# A nanobody against the FAD-binding domain of cytochrome b5 reductase

The surface this nanobody covers is made of short strands and their connecting loops, with exposed hydrophobic side chains beside a polar, charged edge. It belongs to the FAD-binding FR-type domain of NADH-cytochrome b5 reductase 1 from Lodderomyces elongisporus. All structures and binding effects described here are predictions, and none is a measurement.

Target sequence: DKFQKFPLISKTQVSHNSAIYRFGLPNPTDTLNLPIGQHISIGTIIDGKEVVRSYTPISLGDQQGHFDLLIKTYENGNISRHVAEKQVGDFVEIRGPKGFFTYT

Starting nanobody: QVQLQESGGGLVQAGGSLRLSCAASGTISSDYSMGWYRQAPGKQREWVAGIFSGFGTFYADFVKGRFTISRDNAKNTVFLQMNSLKPEDTAVYYCNRRTESGSAADGPWGKGTQVTVSS

Predicted structure:
């Protein structure tokens, strides 16, 4: 599916190089439609090229209004560094399998 | 470039209320995300609340229903209604505008407005 923008609404450091990133959904009752064992992807453009990395949300599938990713930041990891440079209030481009999230 | 001016801060007793205003020199359209941030002495600036284009409003966990962000596009103004204030809310409060691709770290930042909550 296509990348959609989600706002980063919380960032909780859990180790020197890992944090829980919380992203908001448009409505407080929204949930993700992500089957167990599936993942979502964060993407960005670096030097004119699309770079993508997959992550499995740590939030439960019935969590309403947001979803959470645990991301470890690697020195040479393009996406993990991209996300680590974001501040709360910024948007991040994220996609999942077809039907992952549909605006209503 | 939009210039932002925060106002409405002051000294208030714990449990009191303040309404902060953020006046913009340019148009604040629904295409822009707007946010409030705060910085206490010796701490990093932290996000408080935001209006996100296409998503509505979100609040930091510490707000716990006490603050409400709103905007009046006709007046090019964003507000932060702060109720049930606590001494830990003492800080300089800043507003900021976001494009969907920008970062809060890059600014621009206004001068801020001081909020001091006494016990």
């Amino acid at each position: 599916d296509k990348f959609q923008k989600f706002p980063l609404i919380s960032k909780t450091q859990v180790s020197h190089n890992s944090a829980i990133y919380r992203f908001g959904l448009p409505n407080p009752t929204d949930t993700l439609n992500l089957p167990i064992g599936q993942h979502i992807s964060i993407g960005t453009i670096i030097d004119g090229k699309e770079v993508v990395r997959s992550y499995t949300p740590i939030s439960l599938g019935d969590q309403q209004g947001h979803f959470d990713l645990l991301i470890k930041t690697y020195e040479n990891g393009n996406i993990s560094r991209h996300v680590a440079e974001k501040q709360v209030g910024d948007f991040v481009e994220i996609r999942g399998p077809k039907g992952f999230f549909t605006y209503t | 470039q939009v210039q932002l001016q925060e106002s409405g801060g002051g000294l208030v007793q714990a449990g009191g209320s303040l309404r902060l205003s953020c006046a913009a020199s340019g148009t604040i359209s629904s295409d822009y995300s707007m946010g409030w941030y705060r910085q206490a002495p010796g701490k990093q600036r932290e996000w408080v609340a935001g209006i996100f284009s296409g998503f509505g409003t979100f609040y930091a966990d510490f707000v716990k229903g006490r603050f409400t962000i709103s905007r009046d596009n006709a007046k090019n103004t964003v507000f932060l209604q702060m109720n049930s204030l606590k001494p830990e809310d003492t800080a300089v409060y800043y507003c900021n505008r976001r494009t969907e691709s920008g970062s809060a770290a890059d600014g621009p930042w206004g001068k801020g407005t001081q909020v001091t909550v006494s016990s």

Numbering runs sequentially along each chain and follows no antibody scheme. Initially, the binder's framework W47 and CDR2 residues F52, F55 and F58 cover the target's P7, I9, F91 and their neighbours, while CDR3 meets target K5, Q87 and D90. Every swap is in the binder. Each step is compared with the working design, the best so far, and its swaps are dropped unless it takes that place.

## CDR3 at the polar edge

Step 1. What does R98N do in CDR3?

Result: The variant is predicted to bind about as well, and R98 stays. The arginine's salt bridge with target D90 gives way to a hydrogen bond from asparagine to the backbone of target G89. The salt bridge therefore seems replaceable.

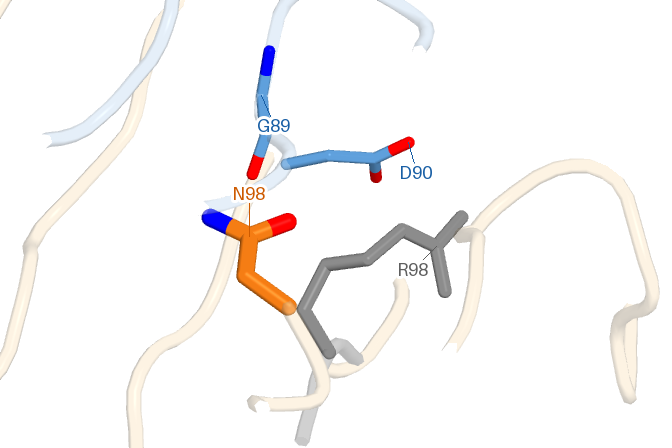
R98N beside target G89 and D90, with the old side chain gray, the new one orange and target residues blue, as in all close-ups. Only one of the repeated predictions is pictured each time, with dashes for its possible hydrogen bonds; the text follows the consensus of the predictions, so the two can differ.

Step 2. How does A105G, further along CDR3, compare?

Result: It is a poorer predicted binder. The alanine rests against target Q87 and hydrogen-bonds to it through its backbone, whereas the variant cannot be placed reliably. Glycine removes a methyl group and adds flexibility, either of which could weaken this contact.

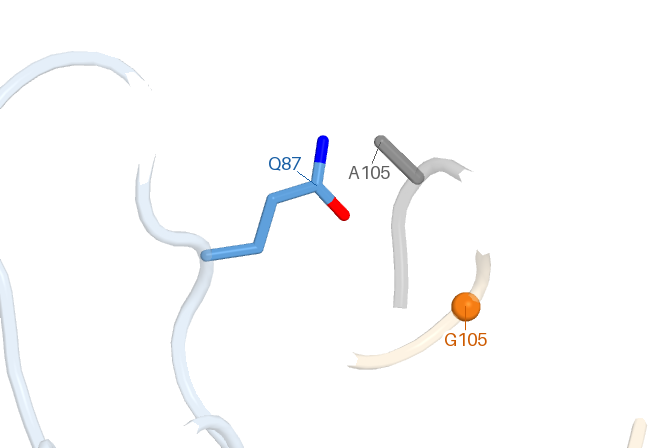
A105G near target Q87, with the variant laid onto the earlier design's pose.

## The loops around target F91

Step 3. What follows from S53K+F55W in CDR2?

Result: The pair is predicted to bind worse. Binder S53 only grazes target F91, but F55 nestles among target K5, F6, P7, G24, L25, P26 and F91. Tryptophan may be too large for that niche, although lysine could also be responsible and the variant's pose is uncertain.

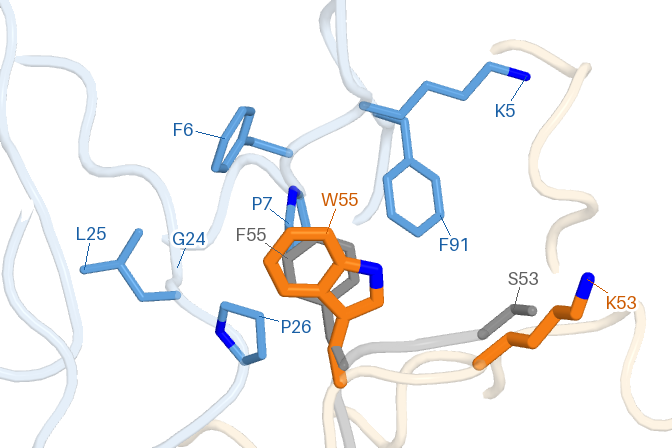
S53K+F55W with target K5, F6, P7, G24, L25, P26 and F91.

Step 4. How does CDR3 respond to G102N+S103Y?

Result: This is a far poorer predicted binder, with no dependable pose. Binder G102 lightly touches target D90, and S103 hydrogen-bonds to it. Larger side chains might crowd this stretch or disturb its shape, but their effects cannot be separated.

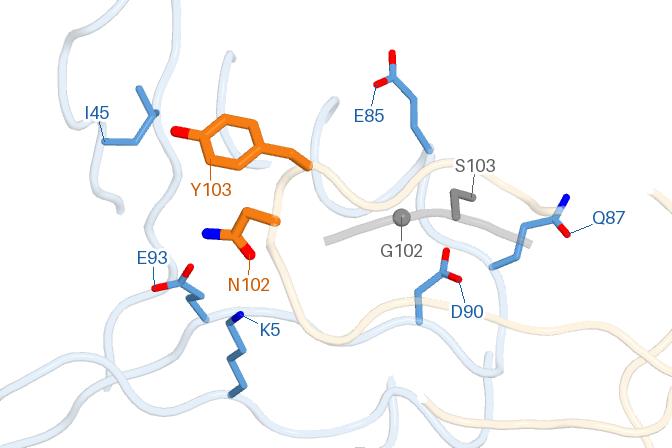
G102N+S103Y laid onto the earlier pose, near target Q87, D90 and E93.

Step 5. What happens with F52D+F58M+S103W, across CDR2 and CDR3?

Result: The design is predicted to bind much worse. Binder F52 covers target P7, G89 and F91, F58 covers I9 and G24, and S103 bonds to D90. A charged aspartate on a hydrophobic patch is a plausible cost, as is tryptophan's bulk. With the new pose unresolved, no single swap can be blamed.

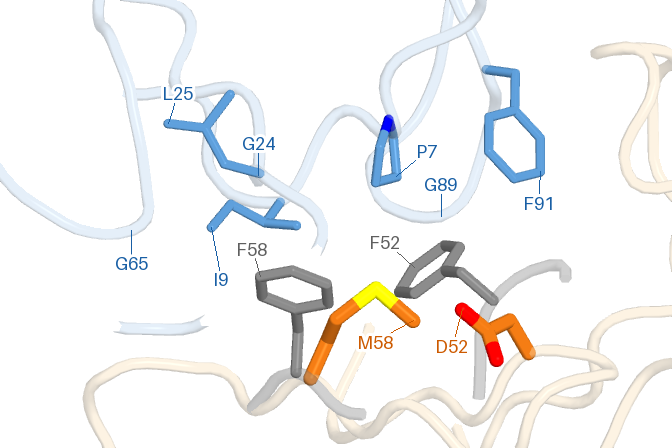
F52D+F58M laid onto the earlier pose, with target P7, I9, G24, G89 and F91.

Step 6. Where does S33R+F55M, in CDR1 and CDR2, leave the design?

Result: It becomes a much poorer predicted binder. Binder S33 just reaches target F91, so a long, charged arginine may lack room. Methionine keeps position 55 hydrophobic but gives up the flat ring beside target P7 and P26. Both explanations are tentative, since no reliable pose emerges.

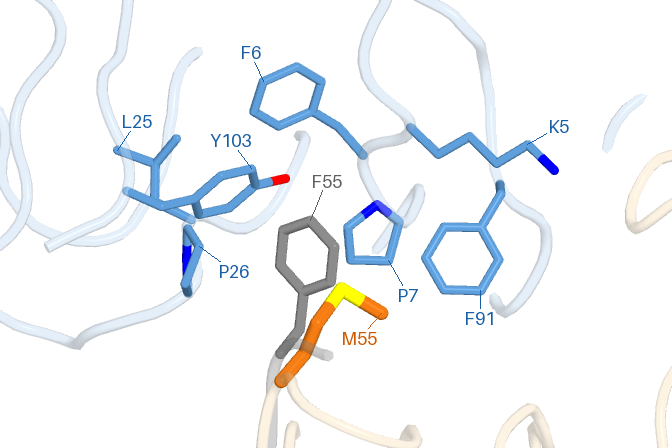
F55M laid onto the earlier pose, among target F6, P7, L25, P26 and F91.

Step 7. How does F58Y+S101E+A105E fare?

Result: The combination is predicted to bind far worse, and its placement is unclear. It adds a hydroxyl to the ring over target I9 and G24, and a glutamate where alanine meets target Q87. Binder S101 has no steady contact to lose. The added negative charges might be repelled by target D90, but none of the swaps is isolated.

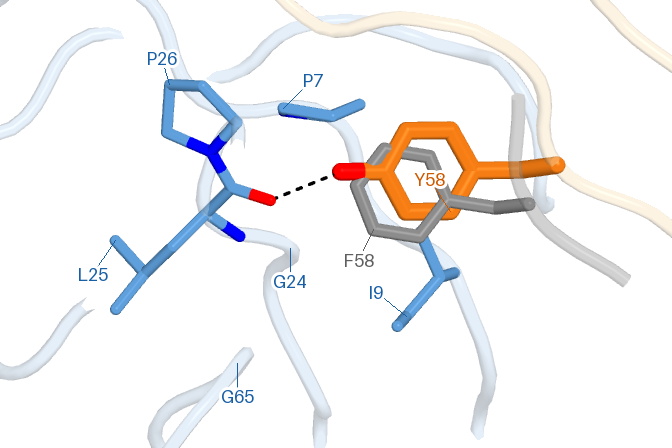
F58Y with target P7, I9, G24, L25 and P26.

## The patch at target P7 and I9, and its surroundings

Step 8. What is the effect of I28T+F52Y, in CDR1 and CDR2?

Result: The pair is predicted to bind better and becomes the working design. Binder Y52 keeps the ring's contacts with target P7, G89 and F91 and adds a hydrogen bond to the G89 backbone, though binder E100 leaves F91. Position 28 has no steady contact before or after. The hydroxyl is thus the likelier contributor, but it is not tested alone.

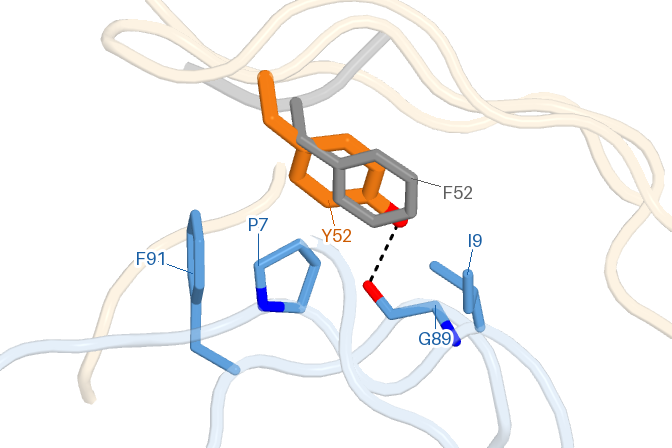
F52Y with target P7, I9, G89 and F91.

Step 9. What does F58S do in CDR2?

Result: This single swap gives a far poorer predicted binder. In the working design, F58 lies against target P7, I9 and G24. Small, polar serine probably cannot cover that surface, and the variant has no trustworthy pose.

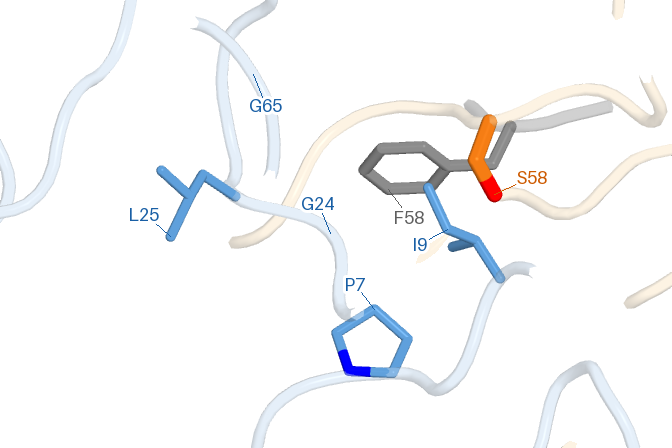
F58S with target P7, I9, G24 and L25.

Step 10. How does S101G, in CDR3, compare?

Result: It is predicted to bind worse. The serine has no steady target contact, and glycine only brushes target K5, so the contacts do not explain the loss.

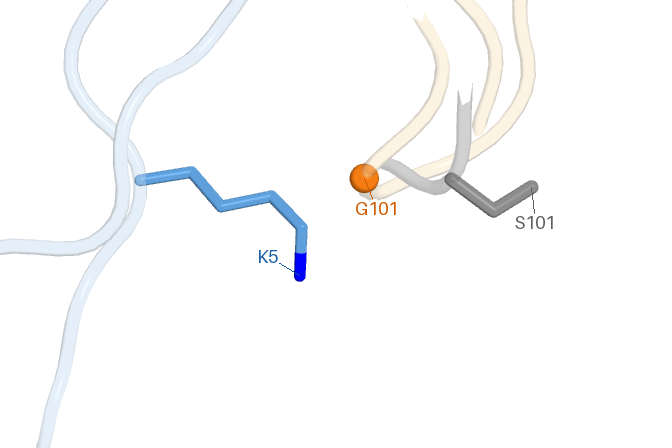
S101G near target K5.

Step 11. What comes of Y52I+F58Y+A104S?

Result: This variant is a much poorer predicted binder and cannot be positioned with confidence. Isoleucine lacks both the ring and the hydroxyl that binder Y52 offers target F91 and G89. The other swaps alter the ring over target I9 and the residue whose backbone bonds to target D90. Any of them could contribute.

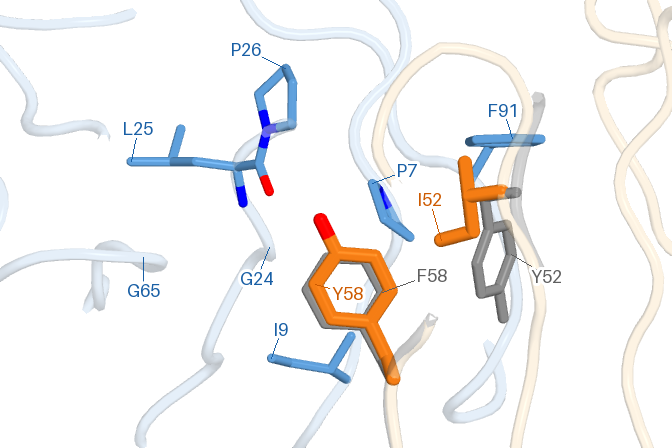
Y52I+F58Y laid onto the earlier pose, with target P7, I9, G24 and F91.

Step 12. What happens with S33G+F58Y?

Result: The design is predicted to bind far worse. Glycine loses the contact that binder S33 now makes with target F91. Binder Y58 keeps target P7, I9 and G24 and reaches L25, while binder F55 loses target F6, L25 and P26 and touches target Y103 instead. Tyrosine may be displacing its neighbour, although S33G clouds that reading.

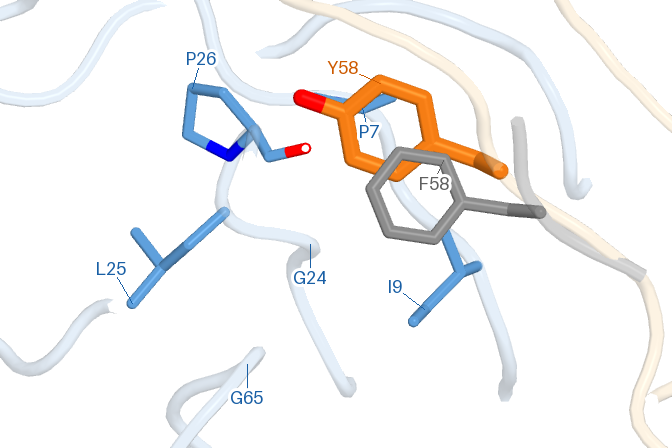
F58Y with target P7, I9, G24, L25 and P26.

Step 13. How does Y52R+G102V+A105M fare?

Result: It is a far poorer predicted binder, with an uncertain pose. Arginine puts a charge where tyrosine covers target P7 and F91. Valine and methionine enlarge small residues lying near target K86 and D90, and against Q87, respectively. Lost ring contact and crowding are both possible causes.

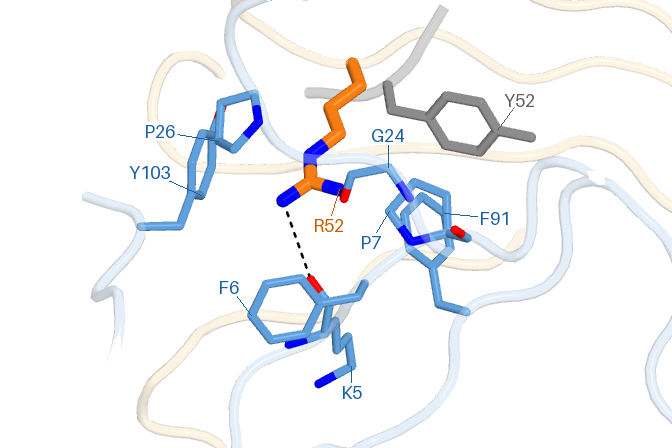
Y52R with target K5, F6, P7, P26 and F91.

Step 14. What does M34T+F58M+S101G do across the three CDRs?

Result: The variant is predicted to bind better and is the new working design. Binder M58 covers target P7, I9 and G24 as phenylalanine does, so a ring appears unnecessary here. Position 34 has no steady contact either way, and G101 skims target K5 and K86. Elsewhere, binder Y37 gains a hydrogen bond to the target V88 backbone, and F55 trades target K5 for Y103.

S101G alone is unfavorable in step 10, and F58M belongs to an unfavorable set in step 5. Context evidently matters, and no one swap can take the credit.

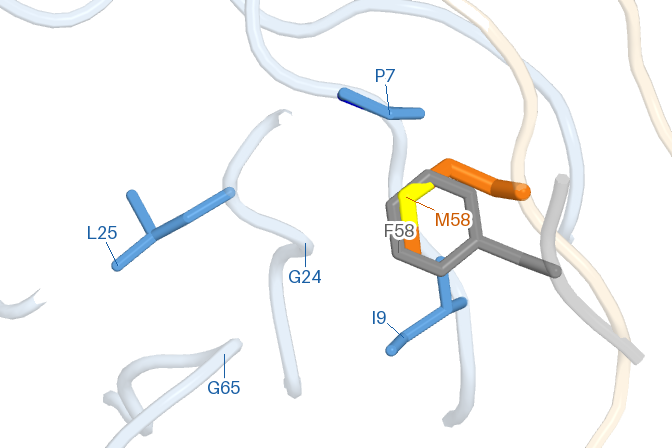
F58M with target P7, I9, G24 and L25.

## CDR3 along target K86 to F91

Step 15. What is the effect of R98Y?

Result: This is a far better predicted binder, and it becomes the working design. By this stage binder R98 hydrogen-bonds to the target G89 backbone. Tyrosine keeps that bond and also lays its ring against target G89, D90 and F91. Asparagine makes such a bond in step 1 without benefit, which suggests that the ring supplies the gain.

Other contacts shift too. The backbones of binder T99 and E100 now bond to target K86, and E100 exchanges its salt bridge with target K5 for a hydrogen bond to T44. Binder Y37 and F55 lose their contacts with target V88 and Y103, respectively.

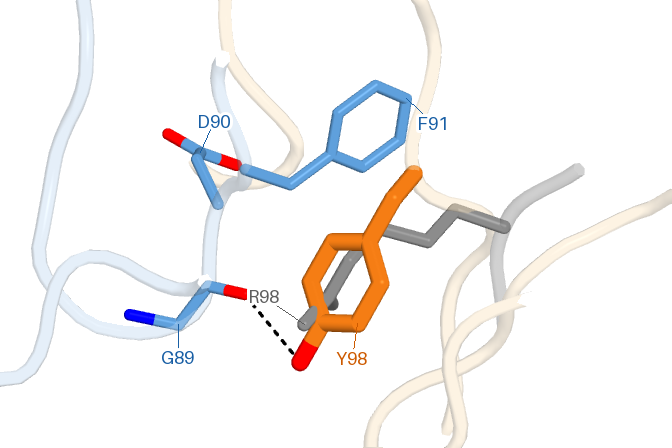
R98Y with target G89, D90 and F91.

Step 16. What follows from G54R+Y98S+G102N?

Result: The design is predicted to bind much worse, and no clear pose is found. Serine removes the ring against target G89, D90 and F91, a likely cost given step 15. The replaced glycines may matter too, since binder G54 sits close to target Q4 and the G102 backbone bonds to target K86.

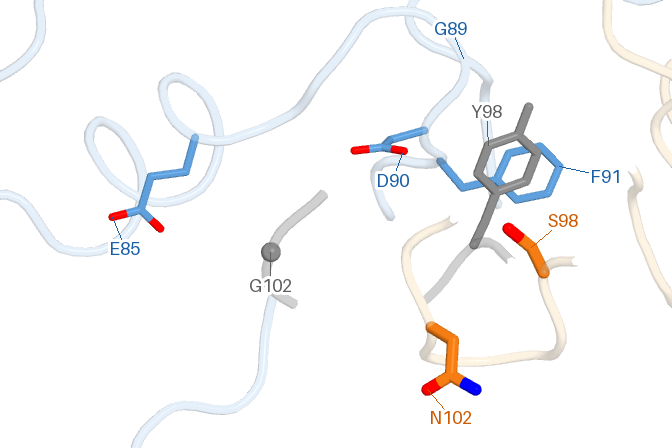
Y98S+G102N with target E85, G89, D90 and F91.

Step 17. How does E100D, in CDR3, compare?

Result: It is predicted to bind about equally well, so E100 stays. The shorter acid keeps the hydrogen bonds to target T44 and K86 and fits against T44, while binder W47 loses target I9. Both acids sit near the like charge of target E93, so any repulsion probably persists.

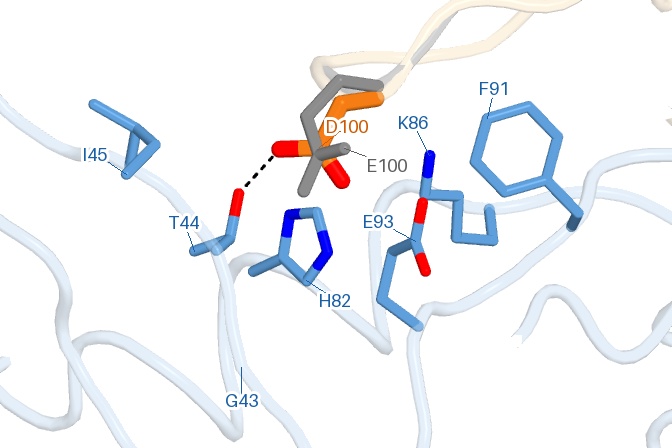
E100D with target T44, K86, F91 and E93.

Step 18. What does T99N do next door?

Result: The variant is neither a better nor a poorer predicted binder, and T99 is retained. The backbone bond to target K86 disappears, asparagine only skirts target F91, and binder W47 loses target I9. That backbone bond seems dispensable.

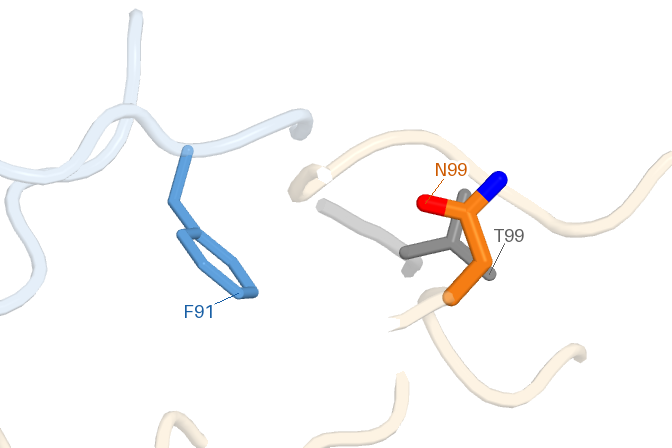
T99N near target F91.

Step 19. What happens with G101W?

Result: It is predicted to bind worse. Glycine has only glancing contact with target H82 and K86, whereas tryptophan lies against target T44, I45 and E93 and bonds to K86 through its backbone. Binder G102 and S103 also gain hydrogen bonds. However, binder Y52 loses its close fit against target G89, T99 its bond to K86, and E100 its bond to T44. Accommodating the large ring may cost more than the new contacts return.

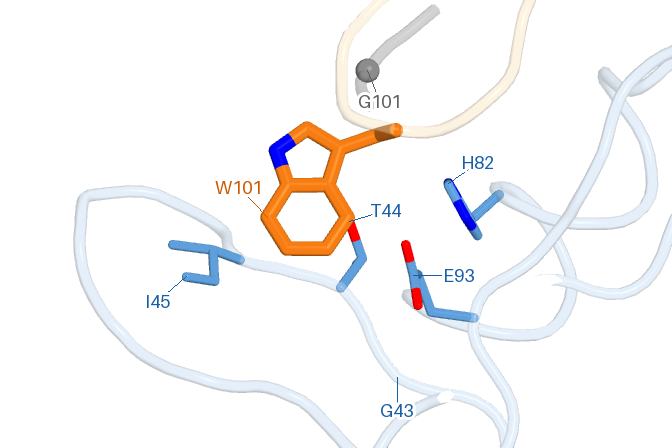
G101W with target T44, I45, H82 and E93, the old binder laid onto the new pose.

## The whole interface

The best design comes from step 15 and carries I28T+M34T+F52Y+F58M+R98Y+S101G. It is predicted to bind far better than the starting nanobody, and its modelled interface is confident.

Final nanobody: QVQLQESGGGLVQAGGSLRLSCAASGTTSSDYSTGWYRQAPGKQREWVAGIYSGFGTMYADFVKGRFTISRDNAKNTVFLQMNSLKPEDTAVYYCNRYTEGGSAADGPWGKGTQVTVSS

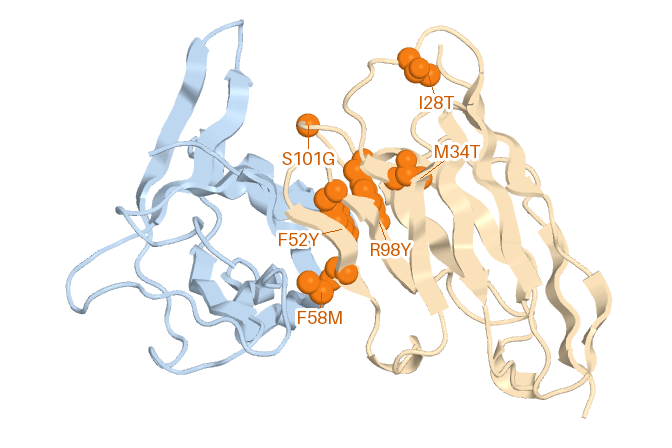
The final complex, with the target pale blue, the binder pale orange and side chains that differ from the start shown as orange spheres.

The predictions favor tyrosines at binder positions 52 and 98, each placing a ring against target F91 and a hydrogen bond on the target G89 backbone. The evidence is strongest at 98, where the swap is tested alone. Beside them, they favor hydrophobic cover: W47, never varied, over target I9 and V88; phenylalanine at 55 between target P7 and P26; and methionine or phenylalanine at 58 over target P7, I9 and G24. In CDR3, they favor small residues from 101 to 105 along target K86, Q87 and D90, with alanine over glycine at 105. Positions 99 and 100 tolerate the conservative swaps tried.

The clearest things to avoid are serine at 58 and tryptophan at 101. Charge at 52, tyrosine at 58, replacements for F55 and larger residues at 102, 103 or 105 also look unfavorable, though they appear only in combinations. Overall, the predictions favor side chains that fit the hydrophobic patch and bond to its exposed backbone without displacing their neighbours.